Interviewer: The target is a DUF397 domain-containing protein: MTAPEFLTFVRHVDGLRYHFERCGERNGRPAYRRSDGNVWCVWSSAEGWHCEGSDGVVNSRPVGSHGGGLAPPATVWRSFKNGRSYLYDVRFPAPEA

The starting antibody Fv, with heavy (HC) and light (LC) chains each numbered sequentially, is: VH: QVQLQESGPGLVKPSETLSLTCTVSGFTDDYSYYHWVRQAPGKGLEWLGVIFGNGPTFYNTPFTSRLTISVDTSKNQFSLKLSSVTAADTAVYYCARGRGFSMRHWGQGTLVTVSS VL: EIVLTQSPDFQSVTPKEKVTITCRASQSVNNLLHWYQQKPDQSPKLLIKHATKLLSGIPSRFSGSGSGTDFTLTINSLEAEDAATYYCQQSNSDPWTFGQGTKLEIK

Designer: Every structure and outcome here is a computer prediction, with nothing measured in a lab.

Interviewer: How does HC p.Tyr31Leu with LC p.His50Asn fare?

Designer: The pair is predicted to be damaging, so the starting design stays. HC Tyr31, in CDR-H1, rests against target Thr8, His19 and Pro93, while LC His50, in CDR-L2, hydrogen-bonds to target Glu21. The mutant has no reliable modelled placement, and this result cannot separate the substitutions.

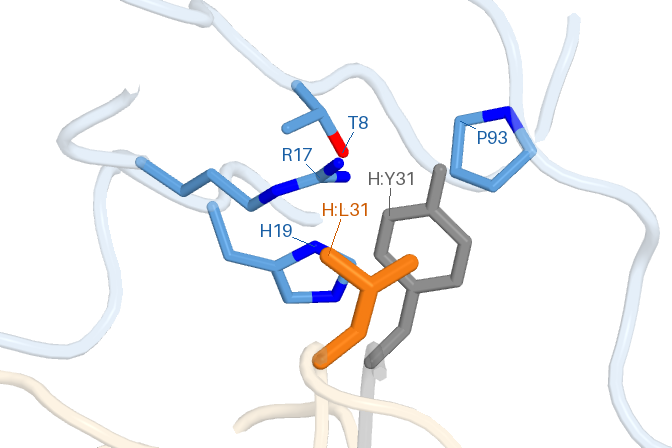
HC p.Tyr31Leu beside target Thr8, Arg17, His19 and Pro93, with the old side chain gray, the new one orange and the target's residues blue. Throughout, dashed lines are the polar contacts of just the one model drawn; the discussion ignores those that don't recur across predictions.

Interviewer: What about HC p.Arg99Tyr, in CDR-H3?

Designer: That mutant is predicted to bind worse and is dropped. The arginine lies against target Phe6, hydrogen-bonds to the backbone of target Ala94 and forms a salt bridge with target Glu96. A rigid aromatic ring may fit poorly here, though the mutant's position is too uncertain to tell.

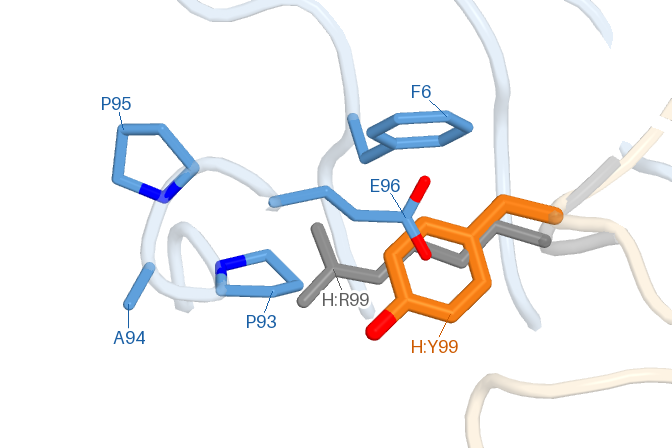
HC p.Arg99Tyr, overlaid on the earlier design's pose, with target Phe6 and Pro93 through Glu96.

Interviewer: And LC p.Leu32Glu, in CDR-L1?

Designer: It is predicted to be damaging too, so leucine stays. Leucine sits against target Arg33, and although glutamate might seem a natural partner for arginine, no dependable complex emerges. I infer that this spot prefers nonpolar contact to a negative charge.

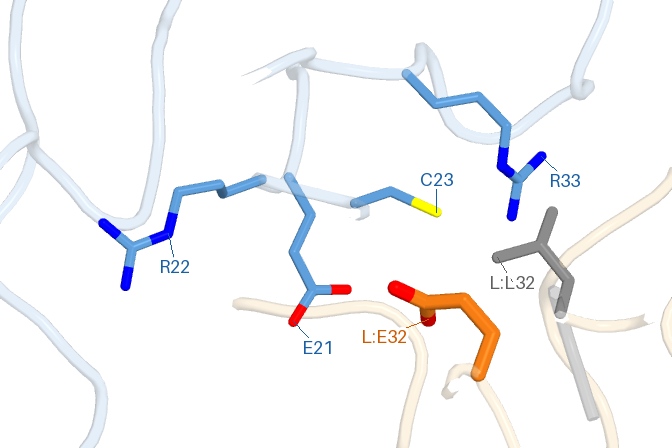
LC p.Leu32Glu with target Glu21, Arg22, Cys23 and Arg33.

Interviewer: What does LC p.Asp94Tyr do in CDR-L3?

Designer: It is predicted to be advantageous and gives the best design so far. Aspartate has no consistent partner, whereas tyrosine hydrogen-bonds to the backbone of target Ser35 and leans on target Asp36. Longer reach probably helps, as may removing a negative charge near an acidic loop.

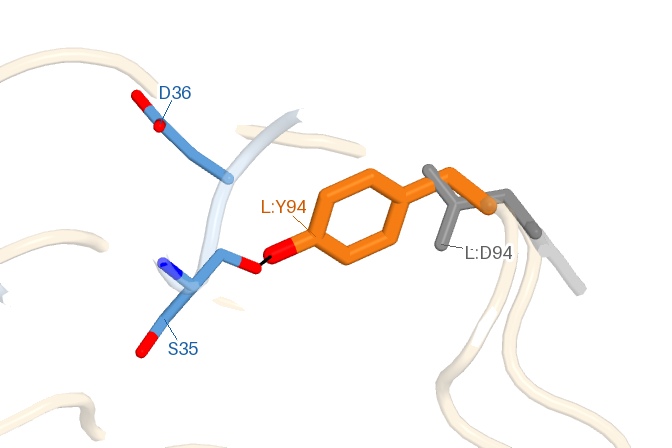
LC p.Asp94Tyr with target Ser35 and Asp36.

Interviewer: How about HC p.Tyr33Ile, in CDR-H1?

Designer: This mutant is predicted to bind better and is carried forward. Tyrosine touches target His19 and Ser35. Isoleucine keeps only the histidine contact, while HC Phe52 now meets the serine. The smaller side chain may let its neighbor settle against the target loop.

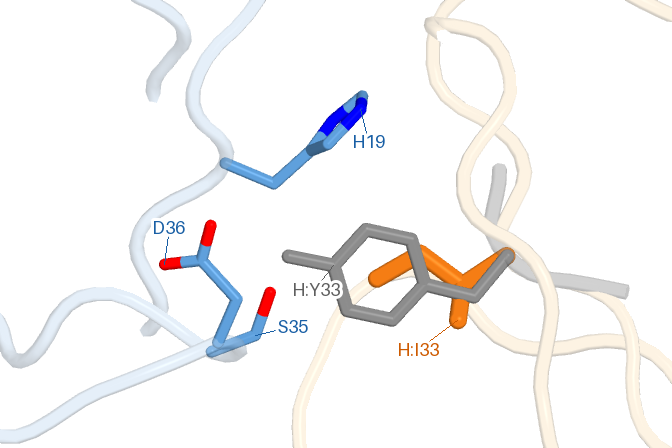
HC p.Tyr33Ile with target His19, Ser35 and Asp36.

Interviewer: What happens with HC p.Phe27Asn and HC p.Phe52Tyr together?

Designer: They are predicted to be tolerated, without benefit, so neither is kept. In CDR-H2, HC Tyr52 adds hydrogen bonds to target Ser35 and contact with target His19. In CDR-H1, HC Asn27 gives up contact with target Glu96. HC Arg104 reaches the target's tail, but salt bridges to target Arg17 and Glu96 disappear. Gains and losses may cancel.

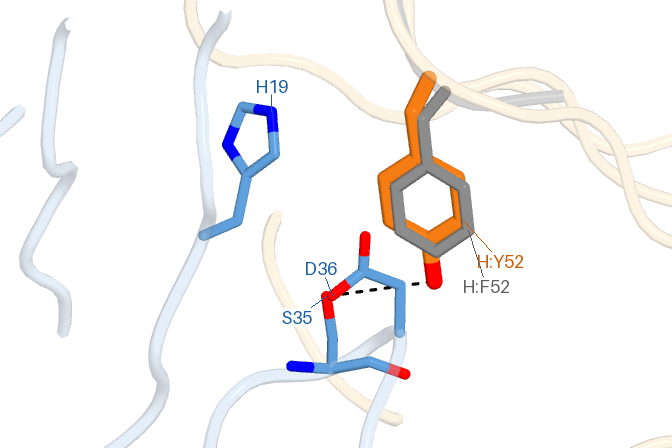
HC p.Phe52Tyr with target His19, Ser35 and Asp36.

Interviewer: And HC p.Tyr31Thr?

Designer: Predicted binding is about the same, and tyrosine stays. Threonine still meets target His19 but no longer target Thr8 or Pro93. Elsewhere, packing on target Asp36 thins and LC Leu32 picks up target Cys23. The large ring appears dispensable.

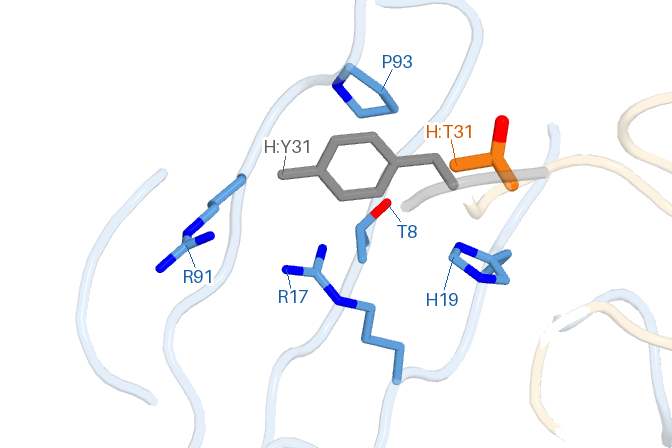
HC p.Tyr31Thr with target Thr8, Arg17, His19, Arg91 and Pro93.

Interviewer: What of HC p.Gly100Arg with HC p.His105Asn, both in CDR-H3?

Designer: That mutant is predicted to bind far worse and is discarded. The glycine only grazes target Phe6, Glu21 and Ser35, and the histidine just brushes target Glu96. The mutant cannot be placed with confidence. Arginine may crowd the interface or distort a loop that needs glycine's flexibility, but either substitution could be responsible.

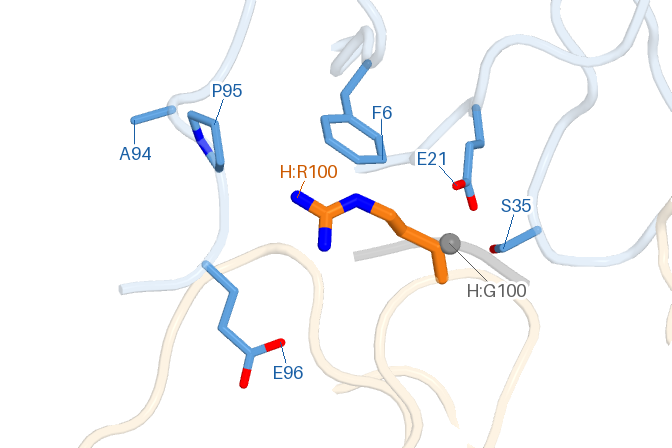
HC p.Gly100Arg with target Phe6, Glu21, Ser35 and Ala94 through Glu96.

Interviewer: How does LC p.Asn92Gly, in CDR-L3, compare?

Designer: It is predicted to be tolerated, leaving the best design so far unchanged. Asparagine hydrogen-bonds to target Arg33 through both backbone and side chain, while glycine hardly reaches it. New contacts elsewhere, including a salt bridge from HC Arg104 to target Glu96, may compensate.

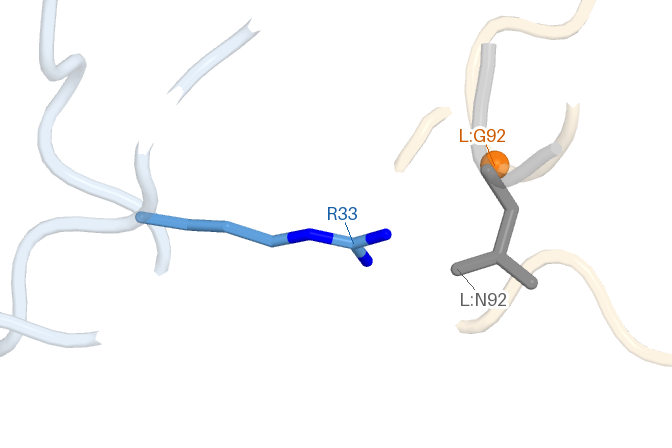
LC p.Asn92Gly with target Arg33.

Interviewer: And HC p.Phe101Asp, in CDR-H3?

Designer: It is predicted to be highly damaging, so phenylalanine remains. The ring nestles among target Glu21, Cys23, Arg33, Arg34 and Ser35. Aspartate preserves the backbone hydrogen bond to target Glu21 but loses the packing and brings like charges together. LC His50 also loses its hydrogen bond to that glutamate. Lost packing and repulsion probably both contribute.

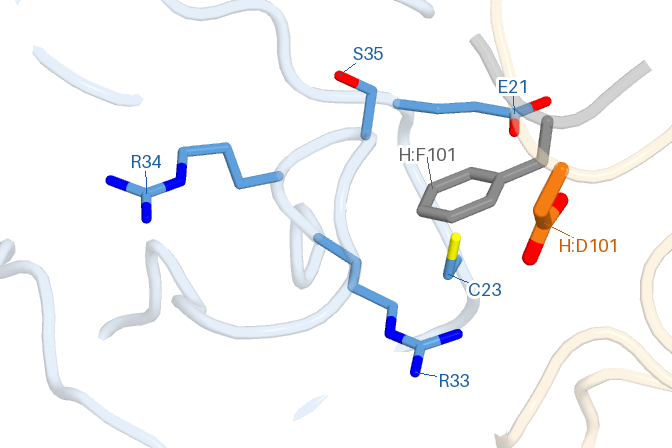
HC p.Phe101Asp with target Glu21, Cys23, Arg33, Arg34 and Ser35.

Interviewer: What does HC p.Arg99Ser do?

Designer: Serine is predicted to be tolerated, though it is not adopted. It still touches target Phe6 and replaces the salt bridge to target Glu96 with hydrogen bonds, while contacts with target Pro93 and Ala94 go. Positive charge therefore seems optional. Tyrosine's problem, in an earlier design, may have been its shape.

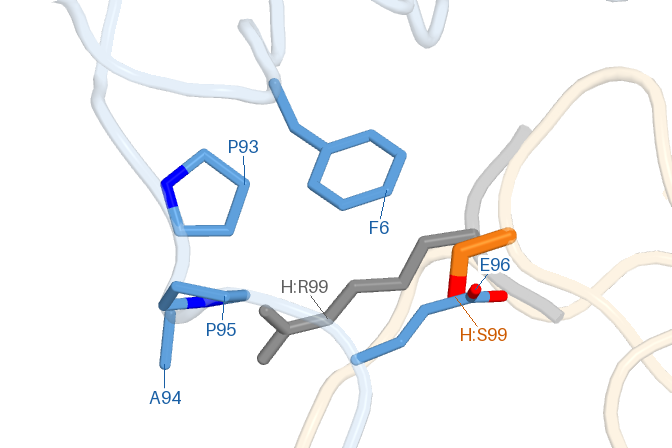
HC p.Arg99Ser with target Phe6 and Pro93 through Glu96.

Interviewer: How about HC p.Pro56Lys with LC p.Leu32Phe?

Designer: Together they are predicted to be advantageous, and both join the best design so far. In CDR-H2, proline makes no lasting contact, whereas lysine forms a salt bridge with target Asp36, which LC Tyr94 stops touching. LC Phe32 keeps leucine's contact with target Arg33 and extends to target Cys23 and Trp40. Charge pairing and broader packing are both plausible gains, and neither can be credited alone.

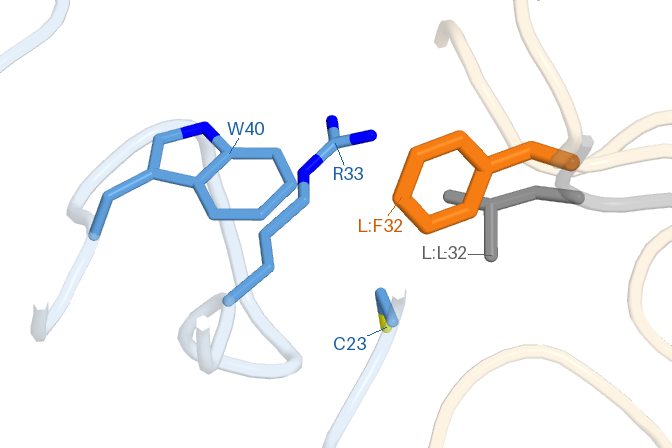
LC p.Leu32Phe with target Cys23, Arg33 and Trp40.

Interviewer: What happens with HC p.Phe101Gln?

Designer: The mutant is predicted to bind worse and is set aside. Glutamine keeps the backbone hydrogen bond to target Glu21 and both touches and hydrogen-bonds to target Arg33, but the ring's other packing is gone. Since a neutral replacement also suffers, the broad hydrophobic surface probably matters in itself.

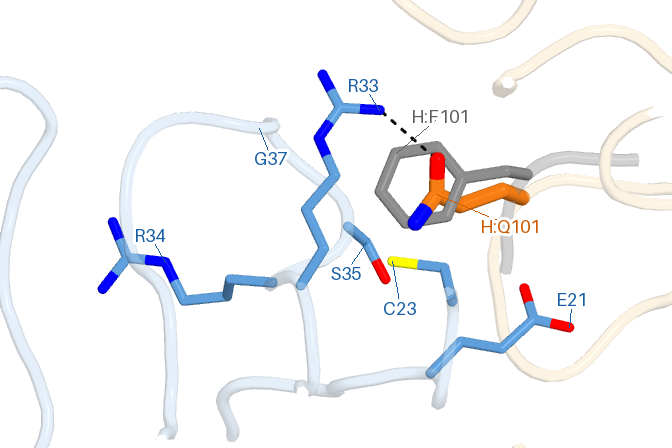
HC p.Phe101Gln with target Glu21, Cys23, Arg33, Arg34, Ser35 and Gly37.

Interviewer: And HC p.His105Arg?

Designer: The predicted effect is neutral, so histidine stays. Where histidine skims target Glu96, arginine hydrogen-bonds to the backbone of target Ala97. HC Arg104 gains contact with target Glu96 as HC Arg99 loses its salt bridge there, which looks like an even trade.

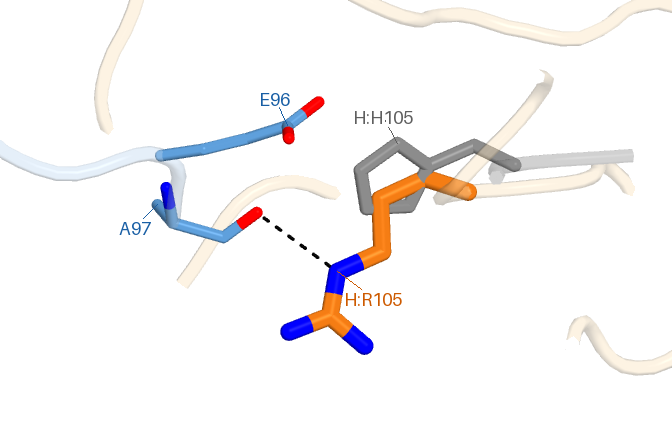
HC p.His105Arg with target Glu96 and Ala97.

Interviewer: What about HC p.Asp30Asn, in CDR-H1?

Designer: It is predicted to be tolerated but is not carried forward. Asparagine retains the packing against target Arg17 and the backbone hydrogen bond to target His19. Only the salt bridge to that arginine goes, suggesting the charge adds little.

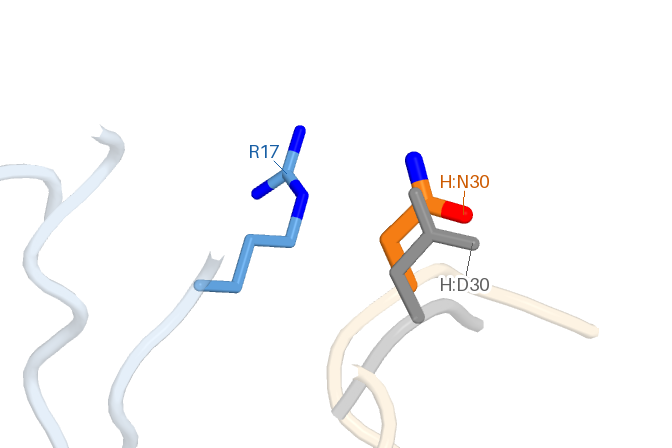
HC p.Asp30Asn with target Arg17.

Interviewer: How does HC p.Tyr31Leu fare by itself?

Designer: This mutant is predicted to bind about as well, and tyrosine is retained. Leucine still meets target His19 and Pro93, swaps target Thr8 for Phe6, and lacks tyrosine's hydrogen bond to target Arg17. That casts suspicion on LC p.His50Asn in the earlier damaging pair, although the surrounding design has since changed.

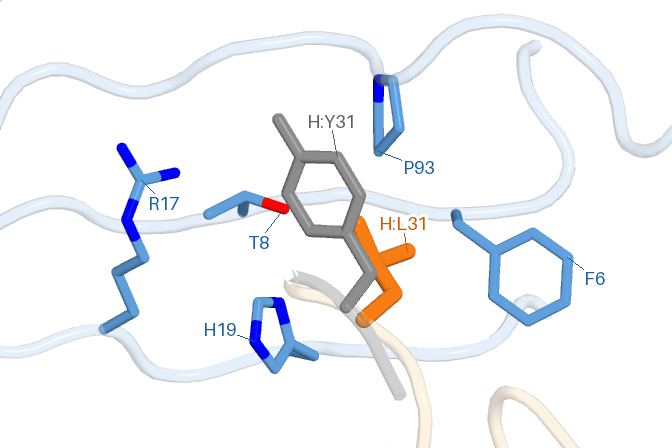
HC p.Tyr31Leu with target Phe6, Thr8, Arg17, His19 and Pro93.

Interviewer: Which design is best overall?

Designer: The one combining HC p.Tyr33Ile, HC p.Pro56Lys, LC p.Leu32Phe and LC p.Asp94Tyr. It is predicted to bind far better than the start, with a confidently modelled interface. Its sequence is: VH: QVQLQESGPGLVKPSETLSLTCTVSGFTDDYSIYHWVRQAPGKGLEWLGVIFGNGKTFYNTPFTSRLTISVDTSKNQFSLKLSSVTAADTAVYYCARGRGFSMRHWGQGTLVTVSS VL: EIVLTQSPDFQSVTPKEKVTITCRASQSVNNFLHWYQQKPDQSPKLLIKHATKLLSGIPSRFSGSGSGTDFTLTINSLEAEDAATYYCQQSNSYPWTFGQGTKLEIK

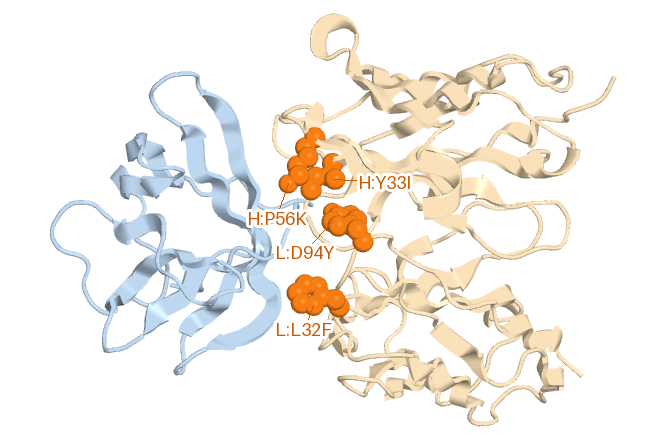
The whole final complex, with the target pale blue, the binder pale orange and side chains that differ from the start as orange spheres.

Interviewer: So what does this target want from a binder?

Designer: The predictions favor a large hydrophobic ring at HC position 101, against target Glu21, Cys23 and Arg33 through Ser35. Beside it they favor a nonpolar side chain at LC position 32 and, less certainly, LC His50 as a hydrogen-bond partner for target Glu21. Around the target's Ser35 and Asp36 loop, they favor LC Tyr94 and the compact HC Ile33. Positively charged HC Lys56 and aromatic LC Phe32 are supported as a pair.

HC positions 30, 31 and 105 and LC position 92 appear more forgiving, and HC position 99 accepts arginine or serine, each a polar partner for target Glu96. The predictions argue against acidic side chains at HC position 101 or LC position 32, glutamine at HC position 101, tyrosine at HC position 99, and HC p.Gly100Arg combined with HC p.His105Asn.